User: The target is a nucleotidyltransferase domain-containing protein from Geomonas: MKTARLSIVLDPEEKELAEQLAAEYSHRTGTEMTLSSFVRHLIRQAALNATGESELNRQRLVLPPIRQKRRPRPRPSEQLAIYREEIKAIALAHHVTNVRIFGSTARGEDTSKSDLDLLVSPIKGETGLMELVKIAARVKKLIKVPVDVVLDTEIPEEHRGRIDKEAIAI

The starting binder is an antibody Fv: VH: QVQLVQSGAEVKKPGASVKVSCKAFGYTFTKYFIHWVRQAPGQGLEWVGWIYPKSGDTKYAQKFQGRVTMTRDTSISTAYMELSRLRSDDTAVYYCARSLGPEYYRALAVWGQGTMVTVSS VL: DIQMTQSPSSVSASVGDRVTIACRASQDIDDYLNWYQQRPGKAPQLLIYAADNLESGVPSRFSGSGSGTDFTLTINSLQPEDFATYYCQQDYSSHYTFGGGTKLEIK

Where does it sit?

Model: Mainly on the target's arginine- and proline-rich loop at R70 to R75, the helix carrying E78 to R84, and the loop at G108 to K113. Numbering is sequential along each chain, and binder residues are marked heavy or light. All structures and outcomes here are computed predictions, not measurements.

User: How does heavy Y105->N in CDR-H3 fare?

Model: It ranks about level with the start and is not kept. Tyrosine lies against target P74 and E78 and hydrogen-bonds to Q79. In a shifted pose, asparagine retains E78 and bonds to R75 through its backbone, which may compensate.

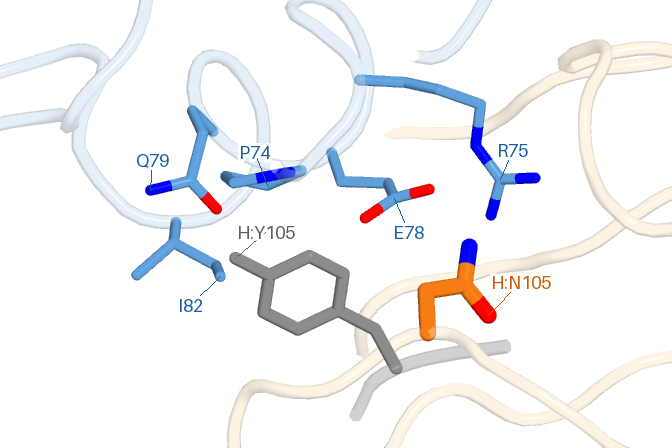
Heavy Y105->N, with the old side chain gray, the new one orange, and target residues including P74, E78 and Q79 blue. Only one of the repeated predictions is pictured each time, with dashes for its possible hydrogen bonds; the text goes by what most predictions agree on, which may be fewer bonds.

User: What about heavy G101->S with heavy R106->D?

Model: This CDR-H3 pair ranks far lower, and no reliable pose emerges. The glycine only grazes target H27, but the arginine forms a salt bridge with E78 and hydrogen-bonds to S112 and the R73 backbone. An acid facing E78 may be repelled, though this candidate cannot separate the edits.

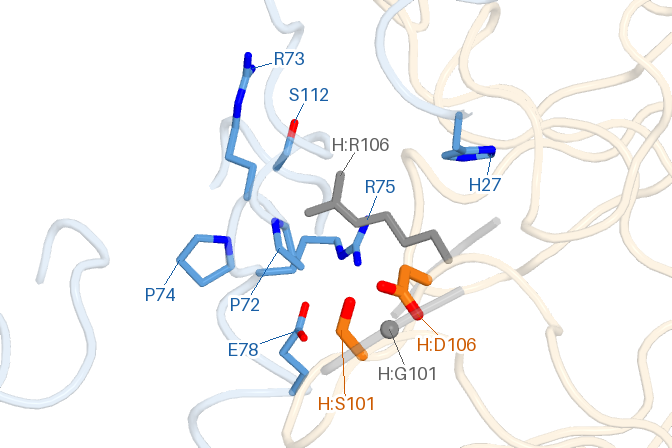
Heavy G101->S and R106->D with target H27, R73, R75, E78 and S112.

User: And heavy Y105->T?

Model: It ranks far lower, with no dependable placement on the target. Since asparagine is tolerated, losing the ring cannot be the whole explanation. Threonine's branching near the backbone may disturb the loop.

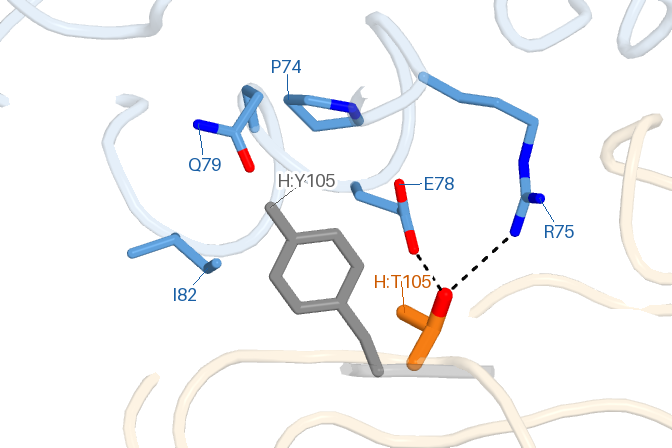
Heavy Y105->T beside target P74, E78 and Q79.

User: What happens with heavy G101->Y plus heavy R106->S?

Model: The candidate ranks lower. The pose moves, tyrosine meets target Q20, and serine hydrogen-bonds to R75. These contacts probably fail to replace the arginine's salt bridge to E78, although either edit could contribute.

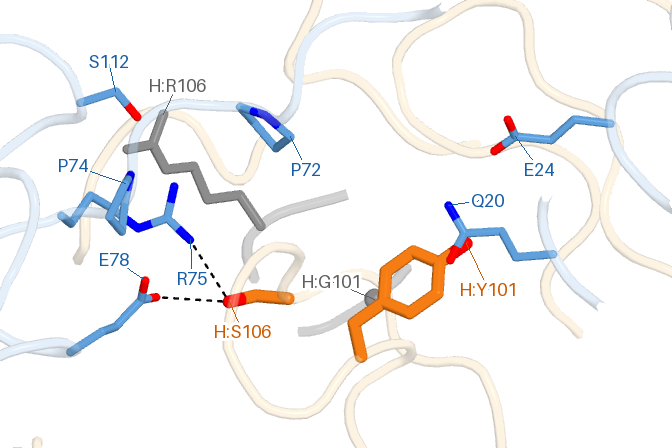
Heavy G101->Y and R106->S with target Q20, R75 and E78.

User: How about heavy Y52->D with light Y49->Q?

Model: Together they rank far lower and leave the pose uncertain. Heavy Y52 in CDR-H2 covers target A81 and I82, while light Y49 in the framework only brushes R67. Placing a charge against that nonpolar patch is a plausible cause, but is not isolated.

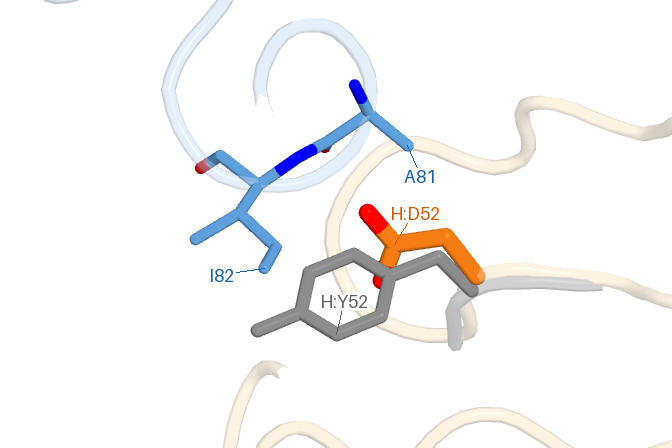
Heavy Y52->D near target A81 and I82, with the variant laid onto the earlier pose.

User: What does heavy F33->Y do?

Model: It ranks far lower, without a convincing pose. This CDR-H1 phenylalanine rests against target E78, A81 and I82, where there may be no room for an added hydroxyl.

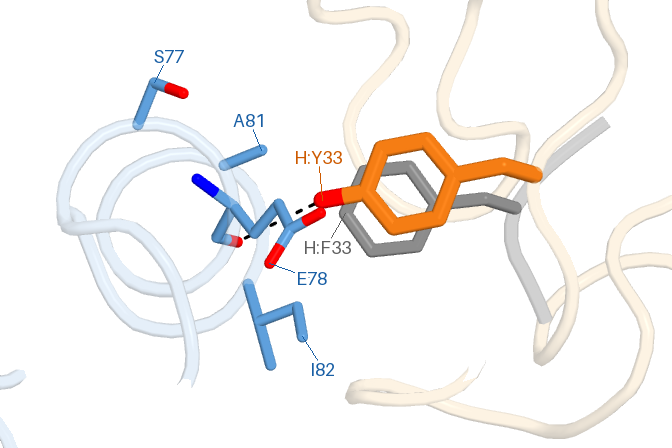
Heavy F33->Y beside target E78, A81 and I82.

User: And light E55->Y in CDR-L2?

Model: The ranking hardly moves. Glutamate's salt bridge to target R28 disappears, the pose shifts, and tyrosine finds no lasting partner, so that bridge appears dispensable.

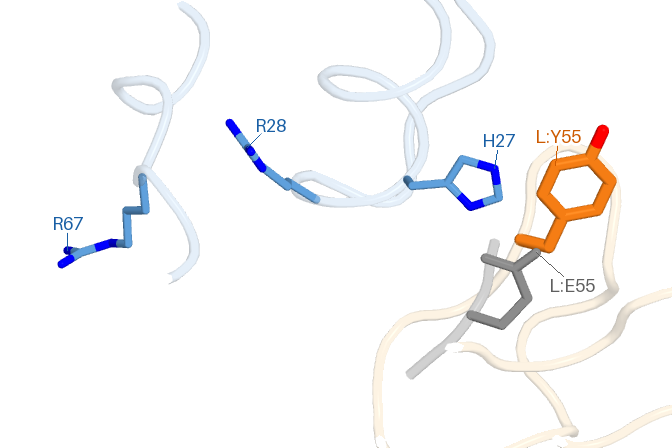
Light E55->Y with target H27, R28 and R67.

User: What about heavy T28->R in CDR-H1?

Model: It ranks about the same, so the start remains the running best. Neither side chain touches the target consistently, which likely explains the indifference.

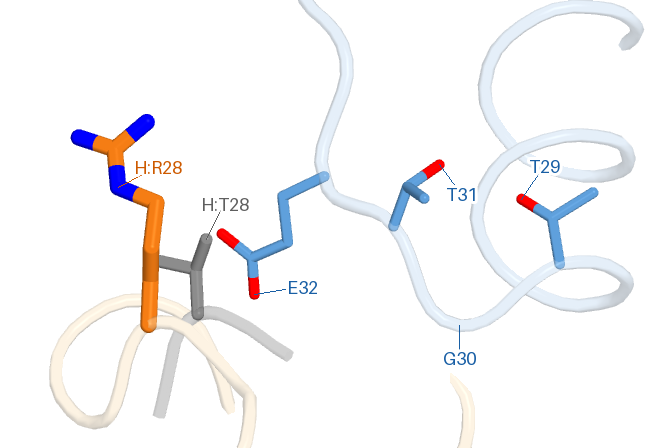
Heavy T28->R with target T29 to E32.

User: How do light S56->N and light Y92->F fare together?

Model: They rank higher and become the running best. In CDR-L3, phenylalanine keeps tyrosine's packing against target T111, S112 and K113 and its backbone pairing with S112, and adds a backbone hydrogen bond to that serine. As the pose shifts, light position 56 leaves target R28, and light D31 loses its salt bridge to target R70. The ring may seat better without its hydroxyl, but neither edit can be credited alone.

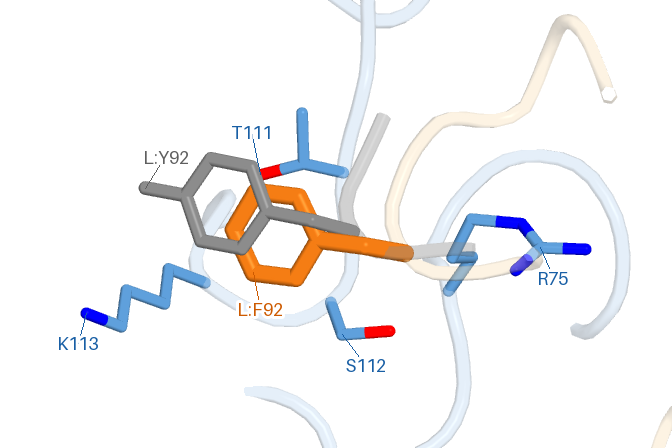
Light Y92->F beside target T111, S112 and K113.

User: What about light S93->K?

Model: It ranks roughly even with the running best and is set aside. Serine only skims the target. Lysine reaches target E109 and T111, but light S94 stops packing against target D110 in the shifted pose, perhaps cancelling the gain.

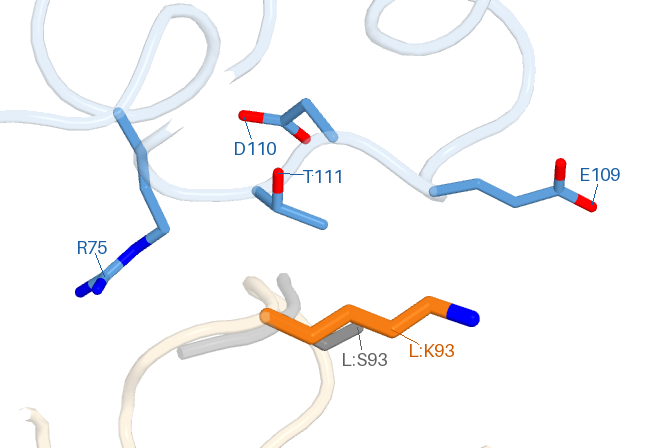
Light S93->K near target E109, D110 and T111.

User: And light D91->W?

Model: The rank is essentially unchanged, so aspartate stays. The backbone hydrogen bond to target R75 persists, and tryptophan adds packing against P72 and R75. The pose adjusts, with light S94 gaining contact with target R75 but losing its bond to G108, possibly an even trade.

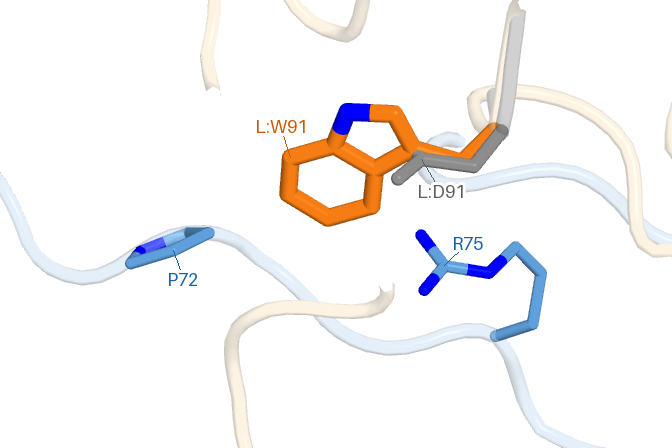
Light D91->W near target P72 and R75, with the old binder laid onto the new pose.

User: How does light D91->Y compare?

Model: It ranks far lower than the running best. Tyrosine keeps the backbone bond to target R75 and touches P72, while light D31 regains its bridge to target R70. These contacts do not explain the drop, and tryptophan's tolerance argues against size alone.

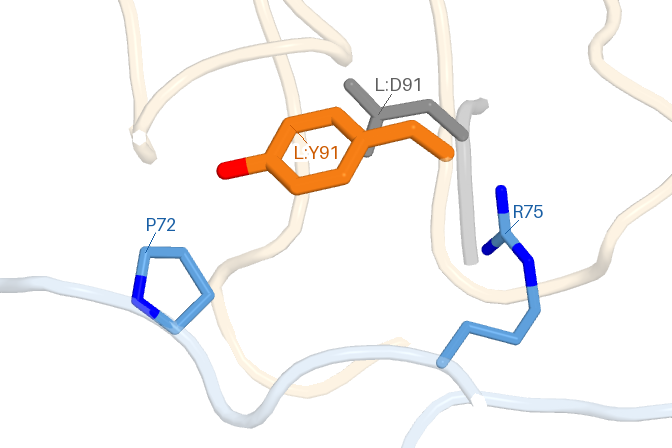
Light D91->Y beside target P72 and R75.

User: What does light D31->Y in CDR-L1 do?

Model: This candidate ranks higher and is carried forward. Aspartate has no stable contact in the running best, whereas tyrosine lies against target R70. An aromatic ring suits arginine's long chain and flat charged end, which may outweigh the lost bond from light S94 to target G108.

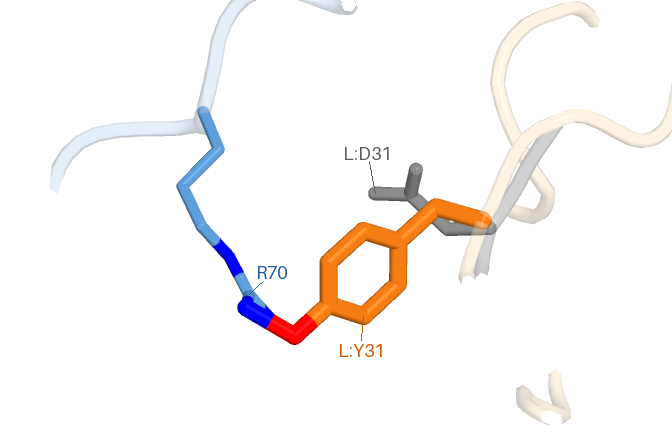
Light D31->Y near target R70, with the old binder laid onto the new pose.

User: What about heavy Y104->R with light S94->F?

Model: The pair ranks lower. Arginine trades tyrosine's packing against target R71 and K144 for a salt bridge with E16. Phenylalanine gives up serine's hydrogen bonds to target D110 and makes only glancing contact. Losing that polar network seems costly, though the two effects are entangled.

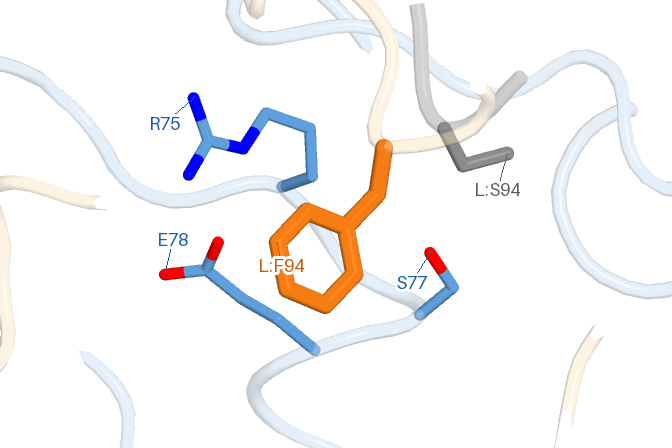
Light S94->F near target R75, S77 and E78, with the old binder laid onto the new pose.

User: And heavy G101->S alone?

Model: It ranks higher and joins the running best. Where glycine has no lasting contact, serine touches target P12 and hydrogen-bonds to E13. The pose shifts, and heavy Y105 also reaches target P12 and bonds to E16. This points to heavy R106->D as the problem in the earlier pair, although the background differs.

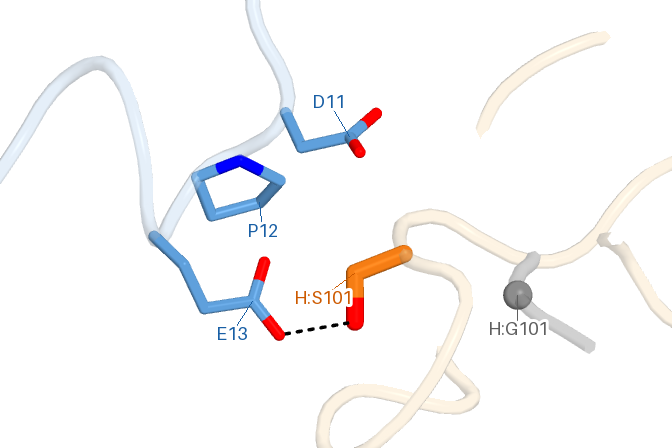
Heavy G101->S beside target D11, P12 and E13.

User: How about heavy Y32->H with light S93->L?

Model: That candidate ranks far lower. Histidine loses tyrosine's packing and hydrogen bond with target D11, while leucine reaches E109. Heavy S101 and Y105 both leave target P12, and the E16 bond goes too. Loosening this patch may explain the fall, but neither edit is tested alone.

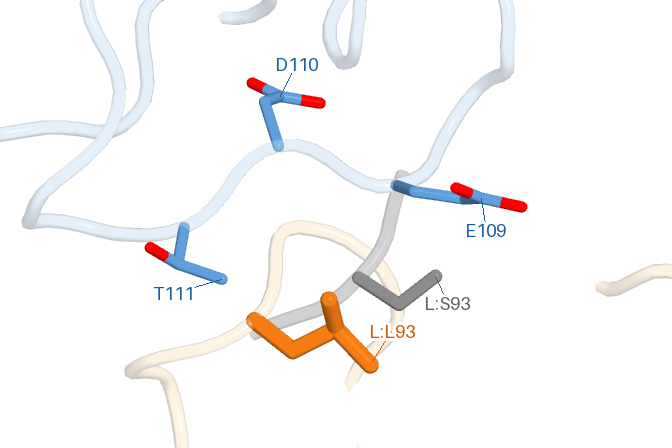
Light S93->L near target E109, D110 and T111.

User: What does light F92->L do?

Model: It ranks lower. Leucine preserves the backbone bonds to target S112 and contact with T111 and K113, but no longer packs against S112. Heavy S101 and Y105 also lose target P12, and the latter its bond to E16, suggesting that the ring helps orient the whole Fv.

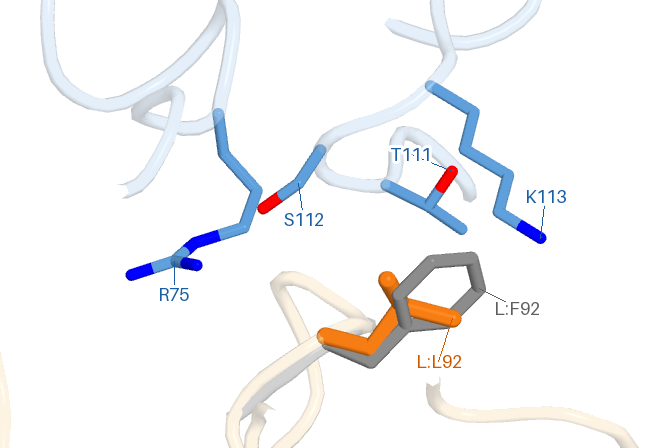
Light F92->L near target T111, S112 and K113, with the old binder laid onto the new pose.

User: Which design is best overall?

Model: The one carrying heavy G101->S and light D31->Y, S56->N and Y92->F. It ranks far higher than the start, with a confidently predicted interface in which light N56 now hydrogen-bonds to target K15.

Its sequence is: VH: QVQLVQSGAEVKKPGASVKVSCKAFGYTFTKYFIHWVRQAPGQGLEWVGWIYPKSGDTKYAQKFQGRVTMTRDTSISTAYMELSRLRSDDTAVYYCARSLSPEYYRALAVWGQGTMVTVSS VL: DIQMTQSPSSVSASVGDRVTIACRASQDIDYYLNWYQQRPGKAPQLLIYAADNLENGVPSRFSGSGSGTDFTLTINSLQPEDFATYYCQQDFSSHYTFGGGTKLEIK

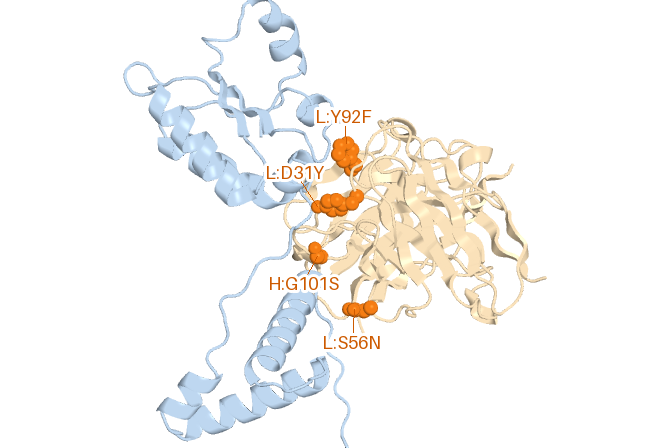
The final complex, with the target pale blue, the binder pale orange, and side chains differing from the start as orange spheres.

User: What does this target want from a binder?

Model: The predictions favor aromatic rings at heavy F33, W50 and Y52 over the target helix around A81. Beside them, heavy R106 pairs with target E78, and heavy D57 with target R84.

On the loops, they favor tyrosines at light 31 and 32 against target R70 and P72, phenylalanine at light 92 along target T111 to K113, and a small hydrogen-bonding serine at light 94 for target D110. Hydroxyl-bearing heavy Y32, S101 and Y105 extend the interface to target D11 through E16.

They disfavor tyrosine at heavy 33 or light 91, threonine at heavy 105, and leucine at light 92. Paired edits also caution, less directly, against replacing heavy Y32, Y52, Y104 or R106, or light S94. Extra contact alone, as with lysine at light 93 or tryptophan at light 91, need not improve predicted binding.